Antibody Fv design against a Planctomycetaceae peptidyl-prolyl cis-trans isomerase

Target isomerase: MASVVAGDLVTISYRGTLDDGSVFDESTPEEPLQFTAGGEEVIEGLTNAVIGMNVGDKKRIVIEPEQAYGDYDSELEQTVERSELPEDAEVGDQLTATAEDDEEEEFPVWVVEINETEAVLDANHPLAGETLIFEIELLAIENPA

Starting Fv, with heavy chain (HC) and light chain (LC) each numbered sequentially: VH: QVQLVQSGAEVKKPGSSVKVSCKASGGTSSSFDASWVRQAPGQGLEWMGWIESFFGEANYAQKFQGRVIITADESSNTAYMELNSLKSEDTAVYYCAKIPPPDLGNPRSLTGGALDIWGQGTMVTVSS VL: DIVLTQTPLSLPVSLGDQASISCRSSQSLLSSRGDNLLHWYLQKPGQSPKLLIYKASYRASGVPDRFSGSGSGTDFTLKISRVEAEDLGVYFCSQSFEPYGVTFGAGTKLELK

Predicted starting complex, target first:
Amino acid sequence: MASVVAGDLVTISYRGTLDDGSVFDESTPEEPLQFTAGGEEVIEGLTNAVIGMNVGDKKRIVIEPEQAYGDYDSELEQTVERSELPEDAEVGDQLTATAEDDEEEEFPVWVVEINETEAVLDANHPLAGETLIFEIELLAIENPA
Amino acid sequence: QVQLVQSGAEVKKPGSSVKVSCKASGGTSSSFDASWVRQAPGQGLEWMGWIESFFGEANYAQKFQGRVIITADESSNTAYMELNSLKSEDTAVYYCAKIPPPDLGNPRSLTGGALDIWGQGTMVTVSS
Amino acid sequence: DIVLTQTPLSLPVSLGDQASISCRSSQSLLSSRGDNLLHWYLQKPGQSPKLLIYKASYRASGVPDRFSGSGSGTDFTLKISRVEAEDLGVYFCSQSFEPYGVTFGAGTKLELK
Repeated sequence: MASVVAGDLVTISYRGTLDDGSVFDESTPEEPLQFTAGGEEVIEGLTNAVIGMNVGDKKRIVIEPEQAYGDYDSELEQTVERSELPEDAEVGDQLTATAEDDEEEEFPVWVVEINETEAVLDANHPLAGETLIFEIELLAIENPA
Repeated sequence: QVQLVQSGAEVKKPGSSVKVSCKASGGTSSSFDASWVRQAPGQGLEWMGWIESFFGEANYAQKFQGRVIITADESSNTAYMELNSLKSEDTAVYYCAKIPPPDLGNPRSLTGGALDIWGQGTMVTVSS
Repeated sequence: DIVLTQTPLSLPVSLGDQASISCRSSQSLLSSRGDNLLHWYLQKPGQSPKLLIYKASYRASGVPDRFSGSGSGTDFTLKISRVEAEDLGVYFCSQSFEPYGVTFGAGTKLELK
């Protein structure tokens, strides 16, 4: 039986959940996920977990933050005055912020709360600090020429 | 918009079984996860169990362990709840319900397991 | 099992009144992530339950801002600032702190005097 090795092109179906059972992402039959095993196209925990799988295998994978999107950093959450945001800003919007010590360095922030006078911005990845549970099925293995 | 459509009302005799279906439509996923909740006439809500359809793994409330079987058919986006050894106190409306898809643009939009999508309910009457 | 105790069980009101419903949990519902896993539902006569508030304080989509939730840990409150006819029905609190042990409160019937 052929098993996945690093460098193989793999095709999977998947469902991703948080530790509270919330589904954060899943494939459709029309759009399975394809990536190079052991590469950098997907998070470390997922690309490593497919190594050794055979076509038709189903696997539940628990991925801790250190192999996913990292720990949540409370220092990346800031309260700012509402006036510092665009007038039409809404919760869930992604804005661009500039680093304090490098005016040319830009990074994404998300609006997580808005009220009449203040807003809360968060520069963490939306899944930072989360344990991710992936349920995957290996659909195909392709060895590069 | 995900919609849950359940099978029709049933009248059963004590000691028999009932199997209620719950079909998801208008959604996106080939996978179907559902919770089952029942409500006896004039009574409150009672969670029965949940299925994760990717592996077909069901989890049951302790009260129903051994009497309820929850299954799913991925090809039809349909979940099923079968309740065995029916008694008159099993007369109730049976609901299927589902956690909404997350909005990852806002981490605070994750419901933490709240059930936002409900079927119309299926009345099961157990009488001699 | 986590027991949820709702008070009152019946709440007679006049339209335009402020209403307040309490839910007390037998143990804390505060997750390690800092979320209060307590939710509020409204069931109108002849209808399925409808989610109003999730995680103690967040309004579900389409829920008017006259509904608000508060509390943390074991003690939670749902408030309706100005009761309308469409708000009549039975209100349930529910916890998802135990994902395979979900429970509901006994319900609070909001009804006209």

All structures and binding effects described here were predicted by computation, not measured.

1. HC S31P + F55V, in CDR-H1 and CDR-H2, was expected to reduce affinity, so the starting Fv remained the working design. HC S31 had hydrogen-bonded to target R15, while HC F55 lay against target K58, K59, R60 and E135. The variant could not be placed reliably. Losing the serine hydroxyl, shrinking the aromatic side chain, or both may have been responsible.

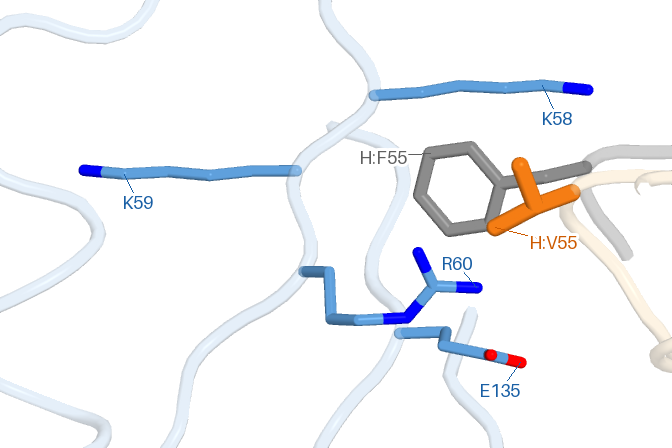
HC F55V, overlaid on the earlier pose near target K58, K59, R60 and E135, with the old side chain gray, the new one orange and the target residues blue. Dashes in these pictures mark polar contacts in a single prediction; some don't hold up in repeat predictions, and the text doesn't count them.

2. HC F55L + LC R33K was predicted to destabilize the complex. In CDR-L1, LC R33 had packed against target loop residue E130 and formed a salt bridge with it. Lysine preserved that charge and leucine kept HC 55 hydrophobic, but no dependable pose emerged, leaving the loss unexplained.

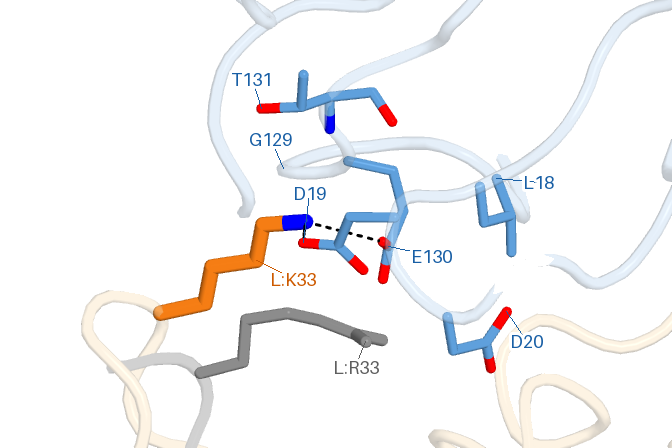
LC R33K beside target D19, D20 and E130.

3. HC P102M + G105P, both in CDR-H3, left predicted affinity about the same and was not kept. HC P102 had rested on target V23 and F24; methionine made a backbone-to-backbone hydrogen bond with V23 and contacted target F24, P126 and L127. HC P105 replaced glycine's glancing contacts with packing against target W110 and P126 and a backbone hydrogen bond to that tryptophan. HC R108 gained contact with target V91 but lost its salt bridge to target E113, possibly offsetting the additions.

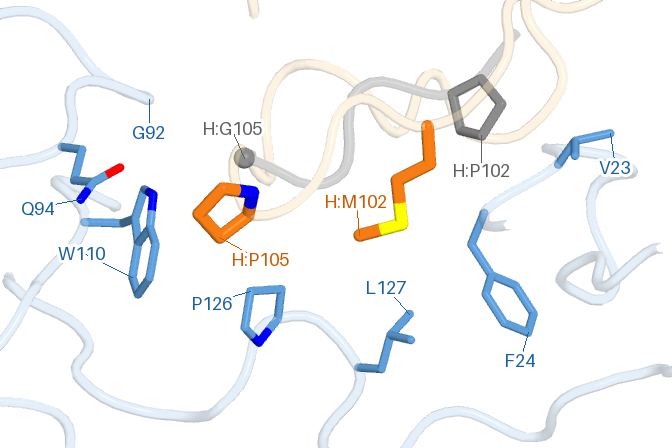
HC P102M + G105P among target V23, F24, W110, P126 and L127.

4. HC R108G, in CDR-H3, had no appreciable effect on predicted stability, and the arginine stayed. Glycine gave up salt bridges to target E77 and E113 without forming any lasting contact, and HC L110 came away from target L18. Those bridges probably contributed little, as is common for ion pairs exposed to water.

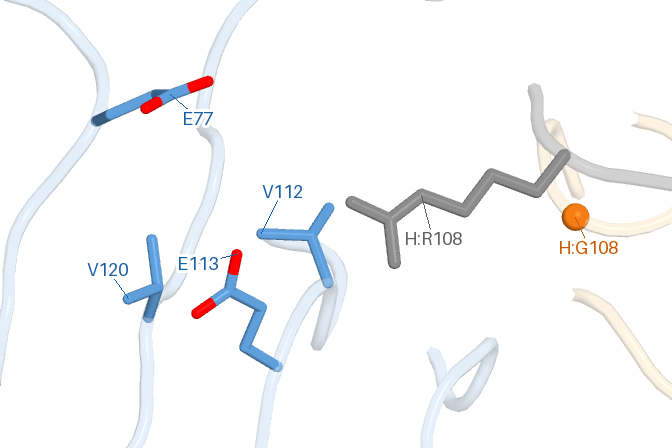
HC R108G near target E77, V112 and E113.

5. HC F54W + E57D + P102L + L104W, spanning CDR-H2 and CDR-H3, was expected to reduce affinity. HC F54 had covered target strand residues S13, Y14, R15, E135 and I136, HC E57 had paired with target R60, and HC L104 had touched target L127. The tryptophans may have been too bulky, but the new pose was uncertain and no mutation could be singled out.

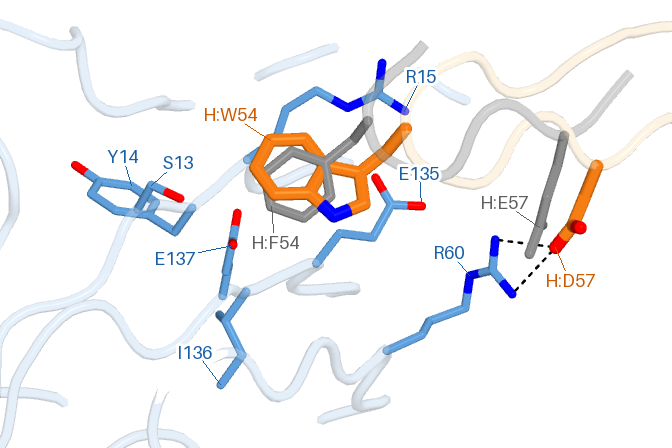
HC F54W + E57D with target Y14, R15, R60 and E135.

6. LC R33E, a charge reversal in CDR-L1, was predicted to leave affinity essentially unchanged and was not adopted. The salt bridge and packing with target E130 disappeared, and the glutamate sat near the like-charged target D19. Both changes would ordinarily be unfavorable, so the contacts did not explain this tolerance.

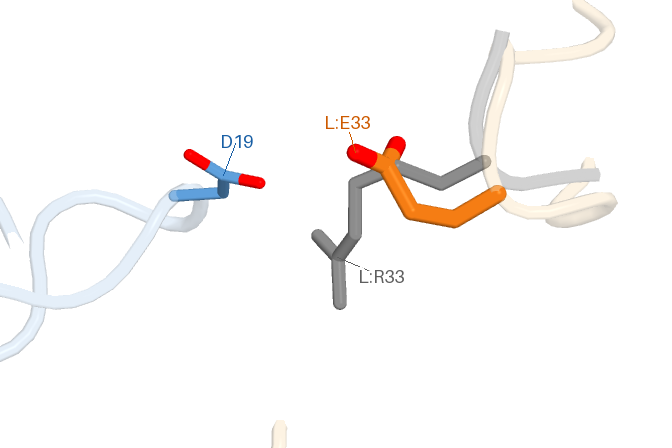
LC R33E near target D19, with the old binder overlaid on the new pose.

7. HC E52M + P107I + L110F + LC R33H was predicted to destabilize the complex. In CDR-H2, HC E52 had formed a salt bridge with target R15, despite lying near target E135. In CDR-H3, HC P107 had contacted target V112 and P126, and HC L110 had met target L18. Removing an acidic partner of R15 was a plausible cost, although the combined mutations gave no trustworthy structure to confirm it.

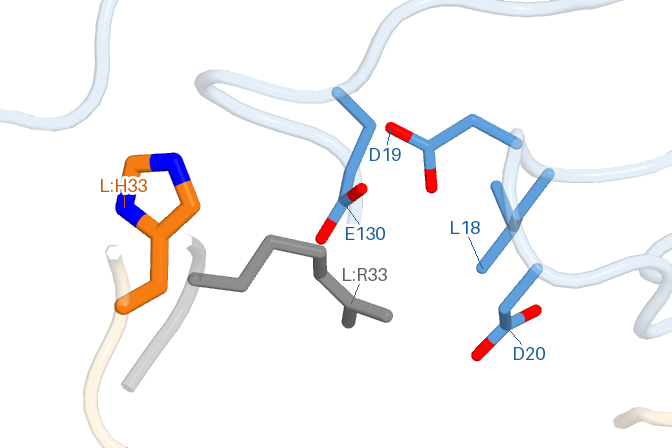
LC R33H, overlaid on the earlier pose beside target L18, D19, D20 and E130.

8. HC S29K + LC R33K, in CDR-H1 and CDR-L1, was expected to enhance affinity and became the working design. HC K29 packed against target E26, where serine had made a hydrogen bond. LC K33 formed salt bridges with target D19 and E130, whereas arginine had paired only with E130. Both lysines faced acidic surfaces, which may explain the gain. Neither was tested alone, and LC R33K had also been part of the unfavorable variant 2.

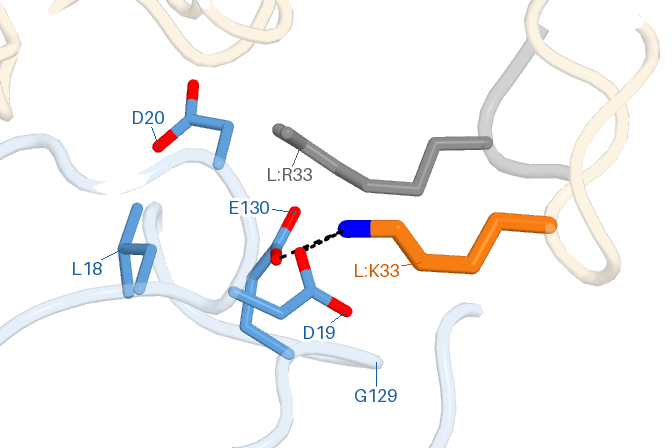
LC R33K with target L18, D19, D20, G129 and E130.

9. HC D33V + L104M, in CDR-H1 and CDR-H3, was predicted to destabilize the complex severely relative to the new working design. HC D33 had formed a salt bridge with target R15, and HC L104 had leaned on target L127. No reliable pose was found. Since methionine remained hydrophobic while valine erased a charge, the lost aspartate seemed the likelier cause.

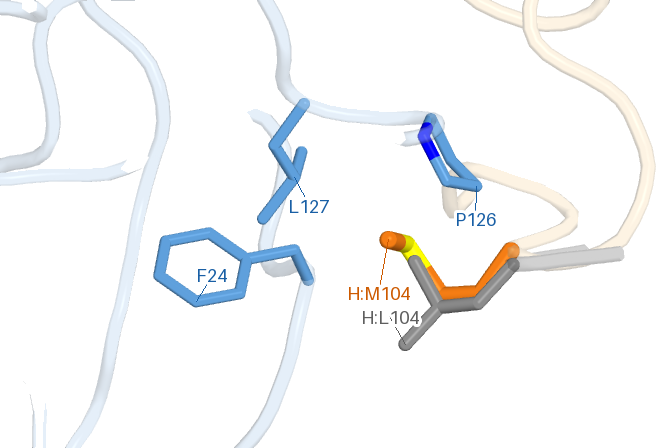
HC L104M beside target F24, P126 and L127.

10. HC F54I + F55T + P102F + L104I was expected to reduce affinity sharply. It removed the neighboring CDR-H2 rings that had covered the target strands around R15, K58 and E135, while altering the CDR-H3 residues facing target F24 and L127. Smaller, beta-branched residues may have covered those strands poorly, but the variant's own contacts could not be established.

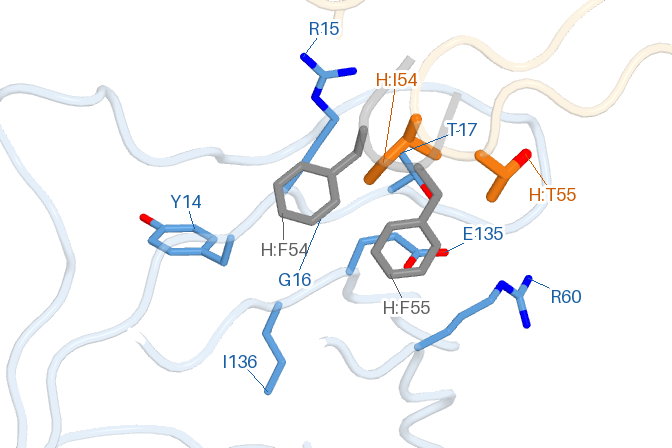
HC F54I + F55T near target Y14, R15, R60, E135 and I136.

11. HC F55D, alone in CDR-H2, was predicted to destabilize the complex greatly. Phenylalanine had lain across target K58, K59, R60 and E135, and aspartate yielded no credible pose. Although an acid might seem suited to those basic residues, the result suggested that their long hydrocarbon segments needed a nonpolar partner. Repulsion from target E135 may have added to the penalty.

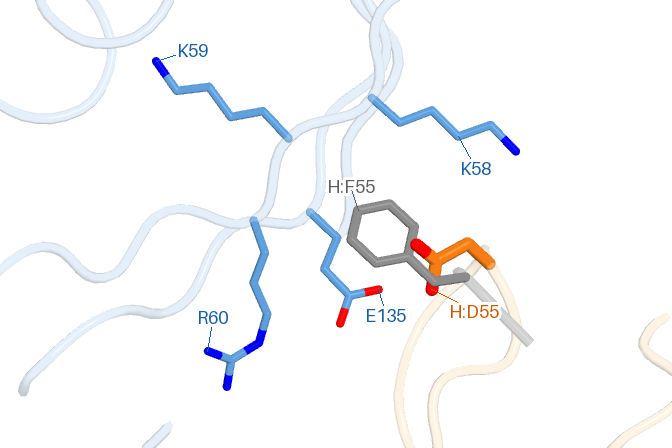
HC F55D beside target K58, K59, R60 and E135.

12. HC T28L + P100Y + G105I + N106E, in CDR-H1 and CDR-H3, was expected to reduce affinity substantially. HC T28 had lacked a persistent contact, HC P100 and G105 had only grazed the target, and HC N106 had packed against target V91. Such sparse contacts did not account for the loss, and the new pose was doubtful. Replacing proline and glycine may have disturbed the shape of CDR-H3.

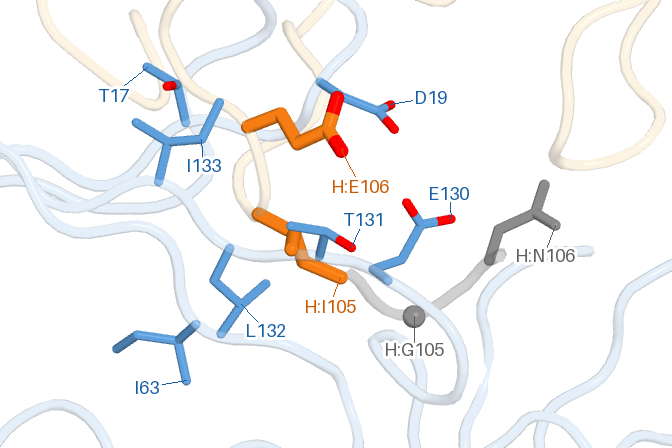
HC N106E + G105I, overlaid on the earlier pose, with target T17, D19, E130 and I133.

13. HC D33M + P101L + L110S + G112S, in the same two loops, was predicted to destabilize the complex markedly. Beforehand, HC D33 had paired with target R15, HC P101 had brushed target V23, HC L110 had contacted target L18 and E130, and the HC G112 backbone had hydrogen-bonded to target D20. The resulting binding mode was unresolved. As in variant 9, losing the aspartate was a suspect, as was losing leucine's hydrophobic bulk.

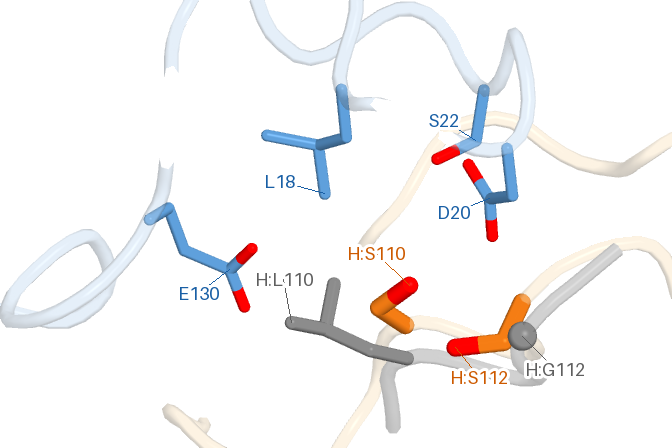
HC L110S + G112S near target L18, D20, S22 and E130.

14. HC L110W, in CDR-H3, was predicted to stabilize the complex and was carried into the working design. Tryptophan retained leucine's contacts with target L18 and E130 and also reached target L127. Elsewhere, LC K33 gained packing against target E130, while HC E52 lost its packing against target E135. This single mutation accounted for the improvement, probably because the broad indole spanned the target's strand and loop leucines.

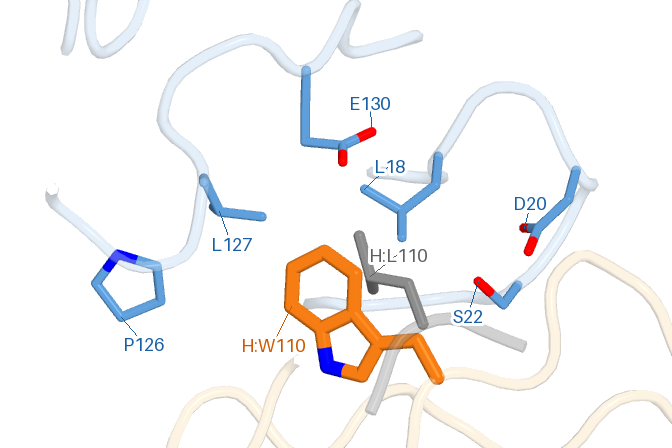
HC L110W among target L18, P126, L127 and E130.

15. HC E52D + F55L + P102I + L104P was expected to enhance affinity, and all four mutations joined the working design. In CDR-H2, HC D52 kept the salt bridge to target R15, still near the like-charged E135, and HC L55 preserved packing with target K58, R60 and E135. Neighboring HC F54 gained a backbone hydrogen bond to target K58 and contact with target E137. In CDR-H3, HC I102 stayed against target L18 and F24 and made a backbone hydrogen bond with target V23, plausibly through the amide hydrogen that proline lacks. HC P104 contacted target F24 as well as L127, and HC P107 picked up target V112. These gains apparently outweighed the lost contacts of HC K29 with target E26 and HC R108 with target E113, although no mutation could take individual credit.

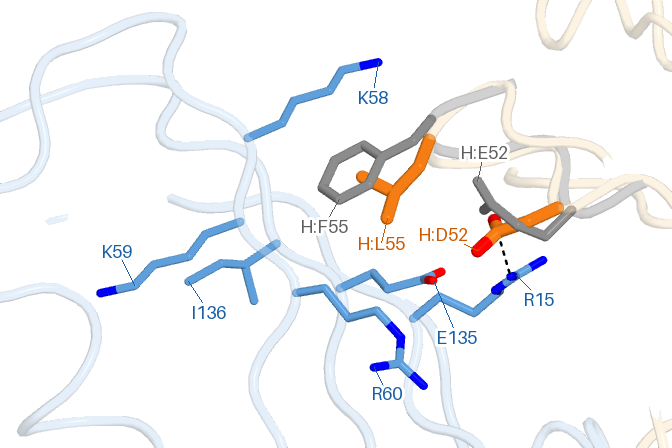
HC F55L + E52D with target R15, K58, R60 and E135.

16. HC S30Y + S53Q + I102W + G112S, across all three HC CDRs, was expected to reduce affinity steeply. HC Y30 exchanged serine's hydrogen bonds to target E26 and S27 for packing along target V23 to E26 and a bond to the F24 backbone. HC W102 extended to target P126 and L127, HC S112 made a backbone hydrogen bond to target D20, and HC Q53, like serine, hardly met target R15. However, the pose shifted: HC F54 lost target K58 and E137, HC L55 lost target R60, and HC E74 approached the like-charged target E26. The added bulk may have won local contacts at the expense of the CDR-H2 fit.

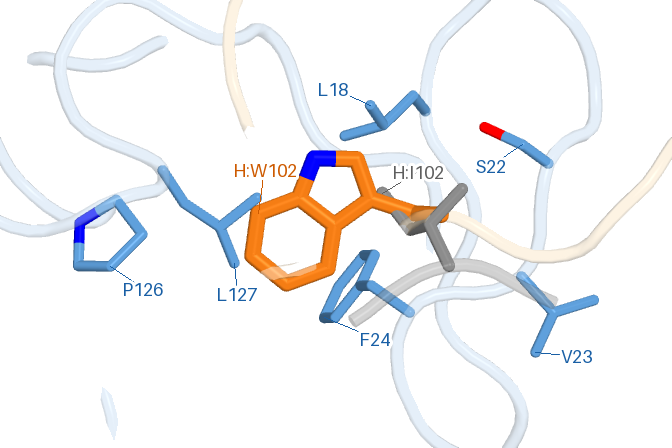
HC I102W among target L18, V23, F24, P126 and L127.

17. HC D33S + LC P99Y, in CDR-H1 and CDR-L3, was predicted to destabilize the complex strongly. LC P99 had only skimmed target D19, whereas HC D33 had paired with target R15. The variant had no convincing pose. Every replacement of HC D33 had accompanied a large loss, pointing to that salt bridge, although other mutations were always present.

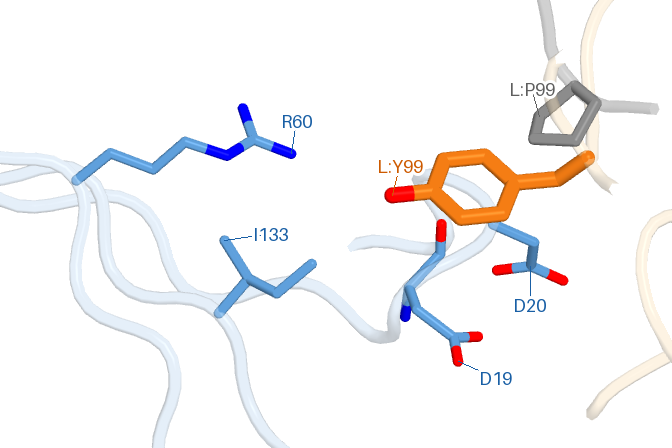
LC P99Y with target D19, D20, R60 and I133.

The best design was variant 15, which carried HC S29K + E52D + F55L + P102I + L104P + L110W + LC R33K. Together these mutations were expected to enhance affinity greatly over the starting Fv, and the interface was modelled with confidence.

Final sequence: VH: QVQLVQSGAEVKKPGSSVKVSCKASGGTKSSFDASWVRQAPGQGLEWMGWIDSFLGEANYAQKFQGRVIITADESSNTAYMELNSLKSEDTAVYYCAKIPPIDPGNPRSWTGGALDIWGQGTMVTVSS VL: DIVLTQTPLSLPVSLGDQASISCRSSQSLLSSKGDNLLHWYLQKPGQSPKLLIYKASYRASGVPDRFSGSGSGTDFTLKISRVEAEDLGVYFCSQSFEPYGVTFGAGTKLELK

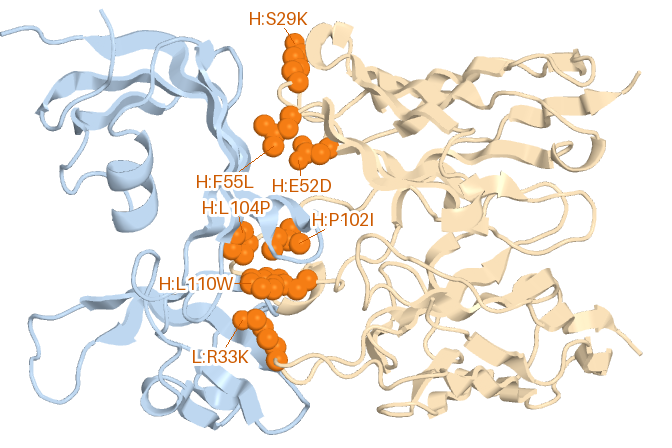
The whole final complex, with the target pale blue, the binder pale orange and side chains that differ from the start as orange spheres.

On the target strands around R15, the predictions favored acidic residues at HC 33 and HC 52 to pair with that arginine, with phenylalanine at HC 54 covering the adjacent surface. HC 55 suited a sizeable hydrophobic residue, phenylalanine or leucine, against target K58, R60 and E135, although leucine succeeded in only one of its two combinations. Small hydroxyl side chains at HC 28, 30 and 31 supplied hydrogen bonds to target E26.

On the nonpolar patch formed by target L18, F24 and L127, the predictions favored tryptophan at HC 110, the only gain isolated to one mutation. Isoleucine at HC 102, with its backbone bonded to target V23, and proline at HC 104 completed that cover. Lysine at LC 33 complemented target E130, but the charges there and at HC 108 appeared dispensable in the starting design.

The predictions argued most directly against aspartate at HC 55. With less certainty, because the mutations came in groups, they also disfavored removing either acidic partner of target R15, replacing HC F54, and placing large aromatic residues at HC 30 or HC 102.